Mutating a minibinder against BTB/POZ and MATH domain-containing protein 3

The target is BTB/POZ and MATH domain-containing protein 3 from Carex littledalei.

Target sequence: MESVAVASITEGSPDAIEWHCFDYDITFENYSVLRVLEPGQCAVSEEFVGGKYNWELHYFPNGSIDENNEGHSSVFLKRSNNVTWFNPVIKTRFHITMHHNSFGYDVNTVIVCPLDPSVHTFCNKNPIWGFNRFISKSIVEKYCWDKSKDCIKLRCYIWVTKEFSSGVKRRVRKREGSEDSQ

Starting binder: MVYILLFKLMKGFKNEEEFESAVREIVELLSDPDEELSREEKIERLEEIIEEQAKKGVEITIIRED

Predicted starting complex, target first:
Amino acid sequence: MESVAVASITEGSPDAIEWHCFDYDITFENYSVLRVLEPGQCAVSEEFVGGKYNWELHYFPNGSIDENNEGHSSVFLKRSNNVTWFNPVIKTRFHITMHHNSFGYDVNTVIVCPLDPSVHTFCNKNPIWGFNRFISKSIVEKYCWDKSKDCIKLRCYIWVTKEFSSGVKRRVRKREGSEDSQ
Amino acid sequence: MVYILLFKLMKGFKNEEEFESAVREIVELLSDPDEELSREEKIERLEEIIEEQAKKGVEITIIRED
Repeated sequence: MESVAVASITEGSPDAIEWHCFDYDITFENYSVLRVLEPGQCAVSEEFVGGKYNWELHYFPNGSIDENNEGHSSVFLKRSNNVTWFNPVIKTRFHITMHHNSFGYDVNTVIVCPLDPSVHTFCNKNPIWGFNRFISKSIVEKYCWDKSKDCIKLRCYIWVTKEFSSGVKRRVRKREGSEDSQ
Repeated sequence: MVYILLFKLMKGFKNEEEFESAVREIVELLSDPDEELSREEKIERLEEIIEEQAKKGVEITIIRED
């Protein structure tokens, strides 16, 4: 398995690496409860399938570290792996957005933060990567906390290297938020 | 530098498909899976996208927290 980060296939390149691209919506319910978690505590999404791997998001409303985290939340993407003899080493680019769609209103909110993607190699030794300094808690609560449903919604956009021939496409399935599990 | 984008529909109902397409375009630009763009080029392209969306009545606001 080659994990080198190389230009994707765009036109007739015989050696170019093709990316498998997918996105998935994640809802974390009961935000009024989540917002009082301690720094270093997170909500964990249900697993979702992308590229042939299982993934989950870990969302830290008050940051992933004991410090204040400068008032920022954290979010991490984890590649789940249930078997020890399967340890693919995959280069992954991903972004995570948070959004609140107020149908029929003048304002529809999508937050992209940070500007640059997370680019990391996932393997069983390093299965979790992400953004320590994600969207600030004040911005989340001002623009993204859906008070009527008491939830927040994230979308994870993921690019992984394809392990086989080019041309394979996968559709991303949407998911509701998971039950509390952590 | 951290950018936070707020999307507004200037008039009428939002077209959810068109809105999501614009968001995806921005995320694809920023993710730059082909590794072709400098950060400055990404910002320039983002400003172009914002202008094009404004012509369609979609207002995109950039907010910096730092």

All structures and outcomes here were computed, and none was measured in an experiment.

1. The first mutant was S31P, in the binder's first helix, where serine hydrogen-bonded to target H95 and lay against W159. Predicted binding was weaker. The binder moved, and proline only grazed target P117. Losing the hydroxyl and straining the helix could both have contributed.

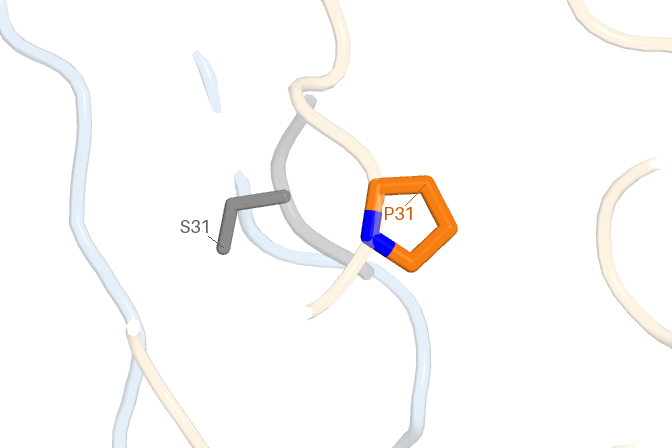
S31P with no target residue near enough to draw, the old binder overlaid on the new pose (old side chain gray, new orange, target residues blue wherever shown). The close-ups each come from a single predicted structure, whose polar contacts are dashed; the discussion ignores those that don't recur across predictions.

2. L5V+L30F changed a first-strand leucine that brushed target V110 and I111, and a first-helix leucine that brushed H95, L115 and P117. The pair gave a predicted gain and became the current lead. The binder resettled, with V5 against target V112 and F30 against L115. Valine suits a strand and phenylalanine offers a broad nonpolar face, so either may have helped.

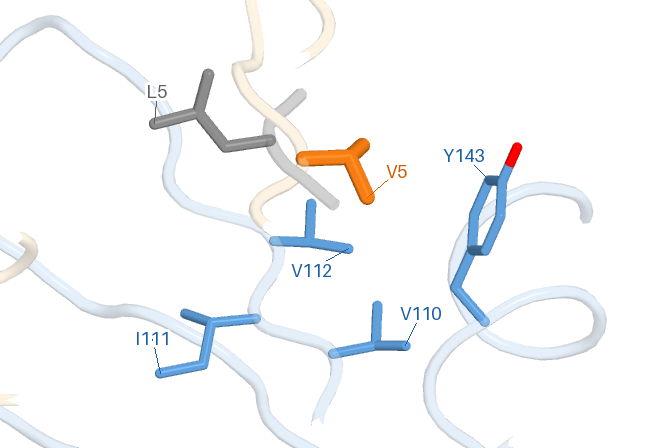
L5V with target V110, I111, V112 and Y143.

3. E16K+P33V replaced a first-helix glutamate that skimmed target T109 and a loop proline resting on target W19. Predicted binding was much weaker. K16 made no lasting contact, and V33 only grazed target R93. Losing the fit of proline against tryptophan may have mattered, though the charge reversal could have too.

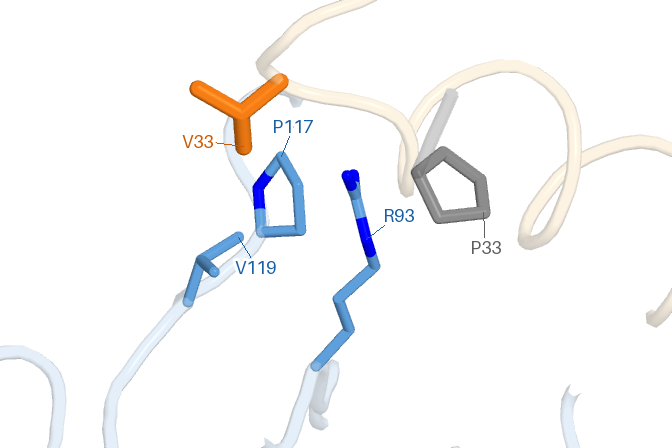
P33V with target R93, P117 and V119, the old binder overlaid on the new pose.

4. M1L+L6Y altered the N-terminal methionine, which touched target F134, and strand residue L6, which contacted target I111 through both backbone and side chain. A large predicted loss followed. L1 hardly reached target P114, and Y6 lay on V110. Binder V5 took over the backbone bond to I111, suggesting that the strand had slipped in register, though that does not itself explain the loss.

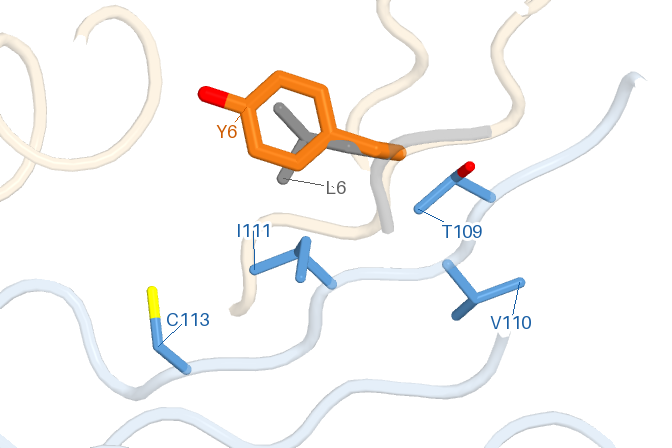
L6Y with target T109, V110, I111 and C113.

5. F7Y+E35R changed a strand phenylalanine lying against target V107, V110 and Y143, and a loop glutamate salt-bridged to target R93. Predicted binding was stronger, making this the current lead. In a new pose, Y7 met target T109 and bonded to its backbone, while R35 had no stable partner. Binder V23, I26 and F30 gained contacts with target T109, I111 and C113, respectively. Better seating of the helix may have outweighed the lost salt bridge.

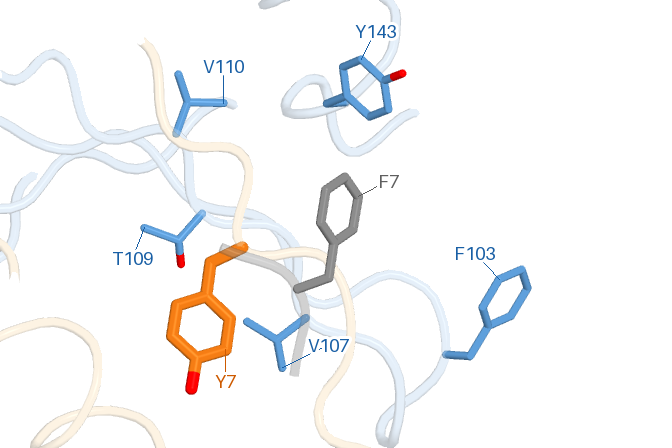
F7Y with target F103, V107, T109, V110 and Y143.

6. In K8E+D34N, the original strand lysine had lightly touched target V107 and N108, and the loop aspartate had skimmed W19. Predicted binding was essentially unchanged, so the current lead stayed. E8 formed a backbone bond with target V107 and N34 settled against W19, but these added contacts brought no evident benefit.

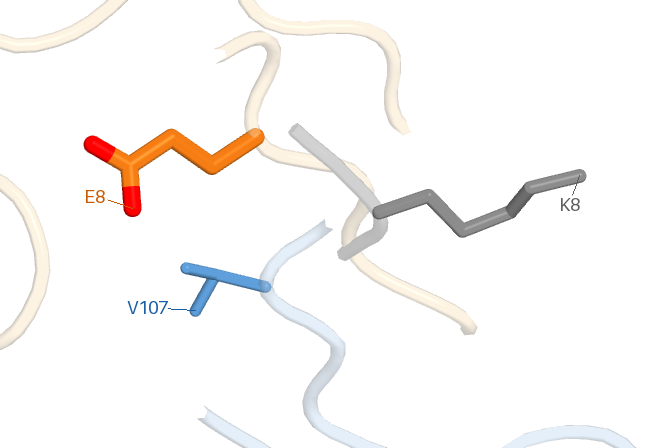
K8E with target V107, the old binder overlaid on the new pose.

7. L6I+Y7F changed adjacent strand residues: L6 sat against target V110 and Y143, and Y7 paired with T109. This predicted gain became the current lead. I6 kept both contacts and added target I139, while F7 retained the backbone bond. A β-branched side chain may fit that hydrophobic patch better, although the two mutations were not separated.

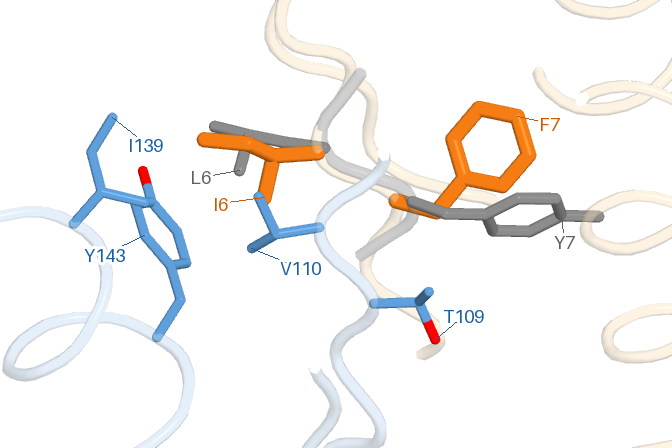
L6I+Y7F with target T109, V110, I139 and Y143.

8. K42M replaced a second-helix lysine that hydrogen-bonded to the backbone of target L115. Predicted binding fell sharply. Methionine found no consistent partner, and binder D32 lost contact with target W159. Methionine has similar reach but no amino group, so the hydrogen bond was probably an important anchor.

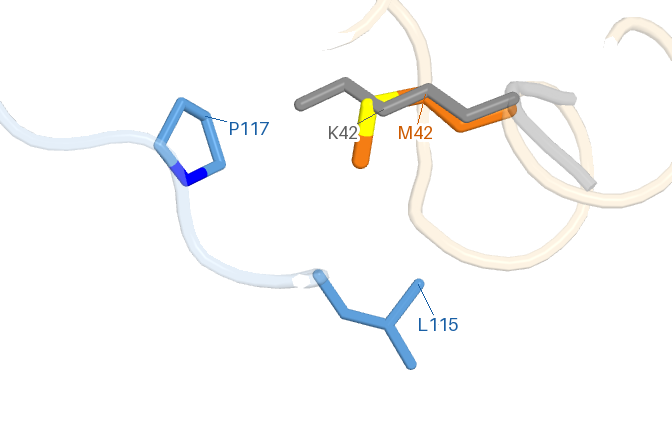
K42M with target L115 and P117.

9. Y3F+P33L changed a strand tyrosine, backbone-bonded to target C113, and the loop proline nestled among target W19, R93 and W159. The predicted loss was large. As the binder shifted, F3 kept only faint contact with target V112 and C113, and L33 left both tryptophans for R93 and V119. Binder V5 also lost its backbone bond to target I111. Both regions apparently loosened, but either mutation could have started it.

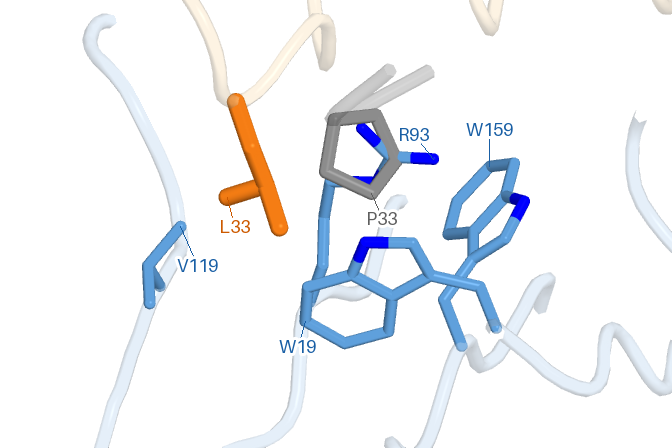
P33L with target W19, R93, V119 and W159.

10. I6R+M10D put charges in place of the strand isoleucine touching target V110, I139 and Y143, and a loop methionine that grazed D106. Predicted binding weakened greatly. R6 retained only Y143, D10 had no lasting contact, and binder F7 and L9 lost their backbone bonds. Arginine probably suited the nonpolar patch poorly, and aspartate may have been repelled by target D106.

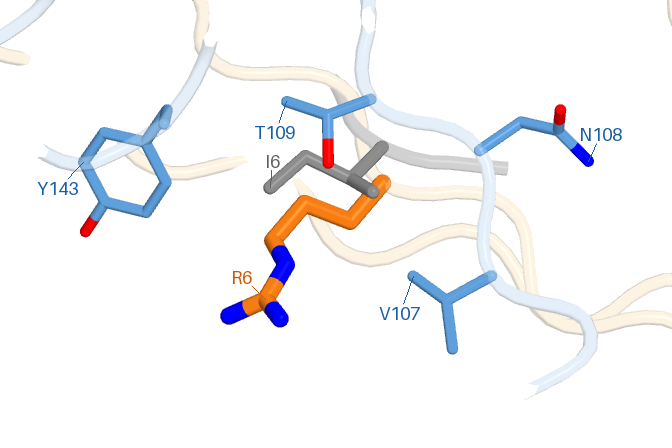
I6R with target V107, N108, T109 and Y143, the old binder overlaid on the new pose.

11. F7L replaced the strand phenylalanine whose backbone bonded to target T109. Predicted binding strengthened, and the mutant became the current lead. L7 kept that bond, and both it and binder V27 gained contact with target I111, although a few contacts elsewhere disappeared. The smaller side chain may have let strand and helix close around I111.

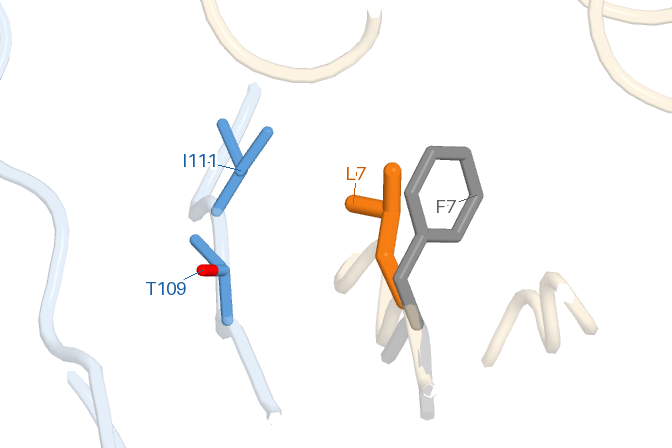
F7L with target T109 and I111.

12. R39E+A54K changed two second-helix residues: R39 touched target L115 and salt-bridged to D116, while A54 had no regular partner. Predicted binding stayed about level, and neither mutation was kept. E39 still touched L115, and K54 remained unengaged. The salt bridge therefore seemed dispensable.

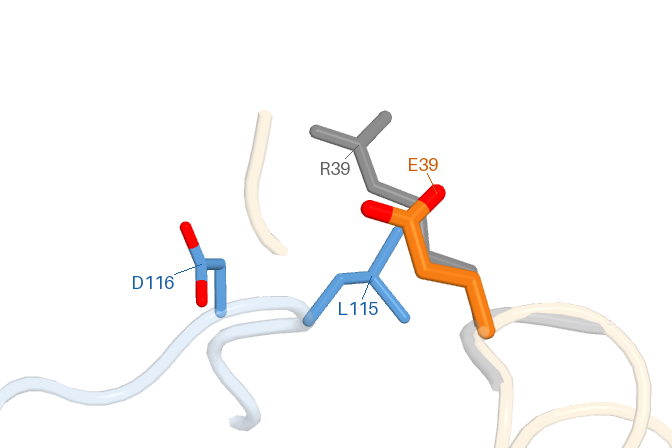
R39E with target L115 and D116.

13. V27A+F30G trimmed two first-helix residues, the valine contacting target H95, I111 and Y157 and the phenylalanine covering C113 and L115. The result was a large predicted loss. A27 retained only Y157, and G30 held no contact. Removing so much nonpolar surface probably hollowed out the interface, and glycine may also have destabilized the helix.

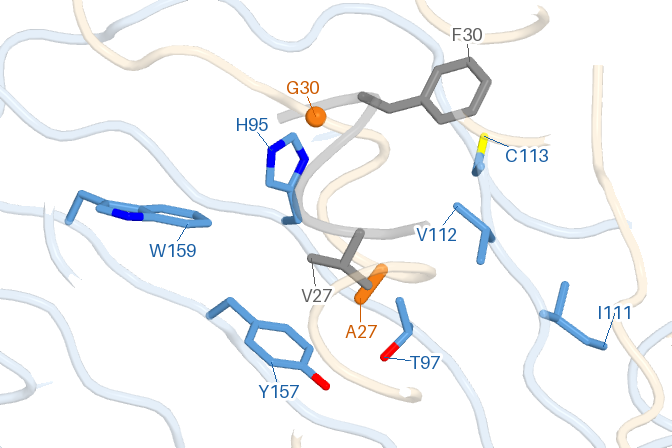
V27A+F30G with target H95, I111, C113, Y157 and W159.

14. D34I+R39N replaced the loop aspartate, which brushed target I17 and W19, and the helical arginine contacting L115 and D116. There was no appreciable change in predicted binding, and the current lead stood. I34 lay against target A5, V6, A7 and W19, to no apparent advantage. N39 kept the L115 contact, again suggesting that the salt bridge mattered little.

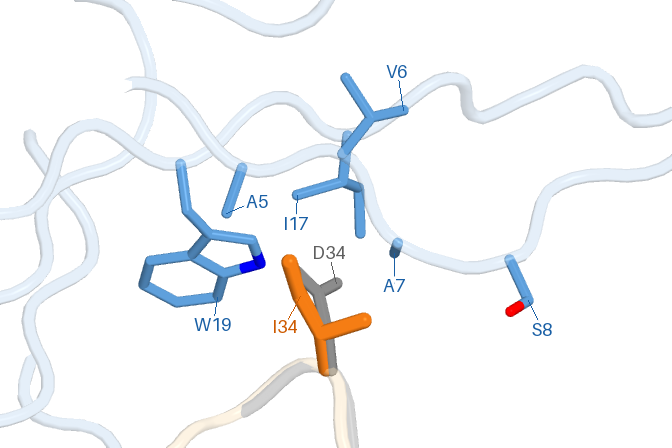
D34I with target A5, V6, A7, I17 and W19.

15. F30R replaced the helical phenylalanine lying over target C113 and L115. Predicted binding was far weaker. The binder shifted, R30 went to target P117, and binder M1 and Y3 lost their backbone bonds. Together with the leucine and glycine variants, this suggested that the site favors a large nonpolar side chain.

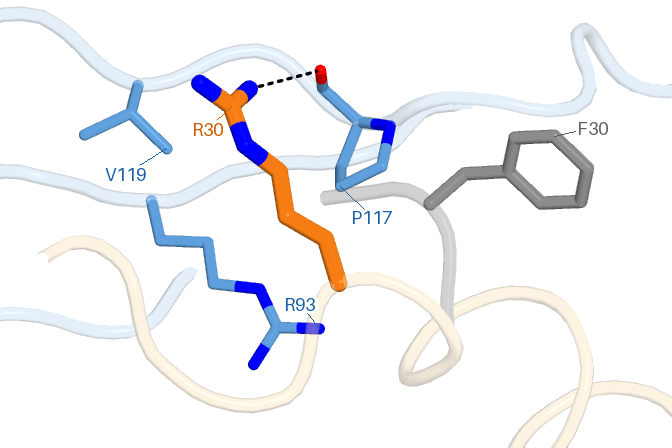
F30R with target R93, P117 and V119, the old binder overlaid on the new pose.

16. I4M+P33V changed the strand isoleucine against target V112 and the loop proline against W19 and W159. Predicted binding dropped steeply. In an altered pose, M4 touched target C113 and I135, V33 touched R93, and binder M1 and Y3 lost their backbone bonds. Leaving the tryptophans may have been costly, as may losing β-branching in the strand.

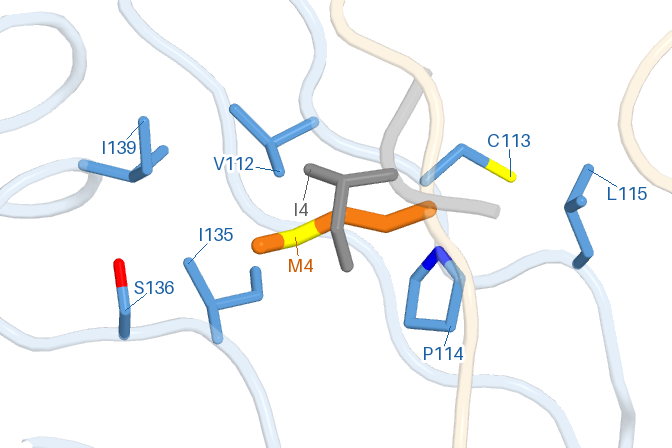
I4M with target V112, C113, L115 and I135.

The best design was mutant 11, carrying L5V+L6I+F7L+L30F+E35R relative to the start. Its modelled interface was confident, and its predicted binding was much stronger than the starting binder's.

Final binder: MVYIVILKLMKGFKNEEEFESAVREIVELFSDPDRELSREEKIERLEEIIEEQAKKGVEITIIRED

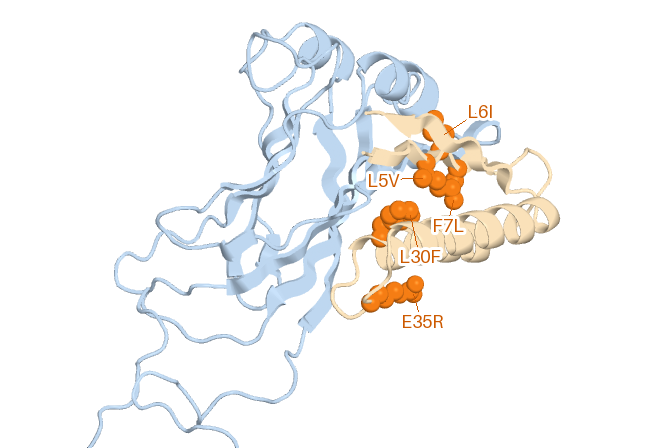
The final complex, with the target pale blue, the binder pale orange and the mutated side chains as orange spheres.

The predictions favor a binder that pairs a strand with the target's, through backbone bonds from binder residues 1, 3, 5, 7 and 9 to target L115, C113, I111, T109 and V107. Aliphatic side chains suit this strand: I4 against target V112, valine at 5, I6 against V110 and Y143, and L7 against I111. Alongside it, they favor a nonpolar helix face, with binder V27 over target H95, I111 and Y157, and a large hydrophobic residue such as F30 over C113 and L115.

The favored polar anchors are binder S31, bonded to target H95, and K42, bonded to the L115 backbone. Binder P33 against target W19 and W159 also looks worth keeping: every replacement came with a large predicted loss, though always beside a second mutation. Positions 8, 34, 35, 39 and 54 appeared more tolerant. The predictions argue against proline at 31, methionine at 42 and arginine at 30 and, less directly, against tyrosine or arginine at 6 and against shrinking 27 and 30 together.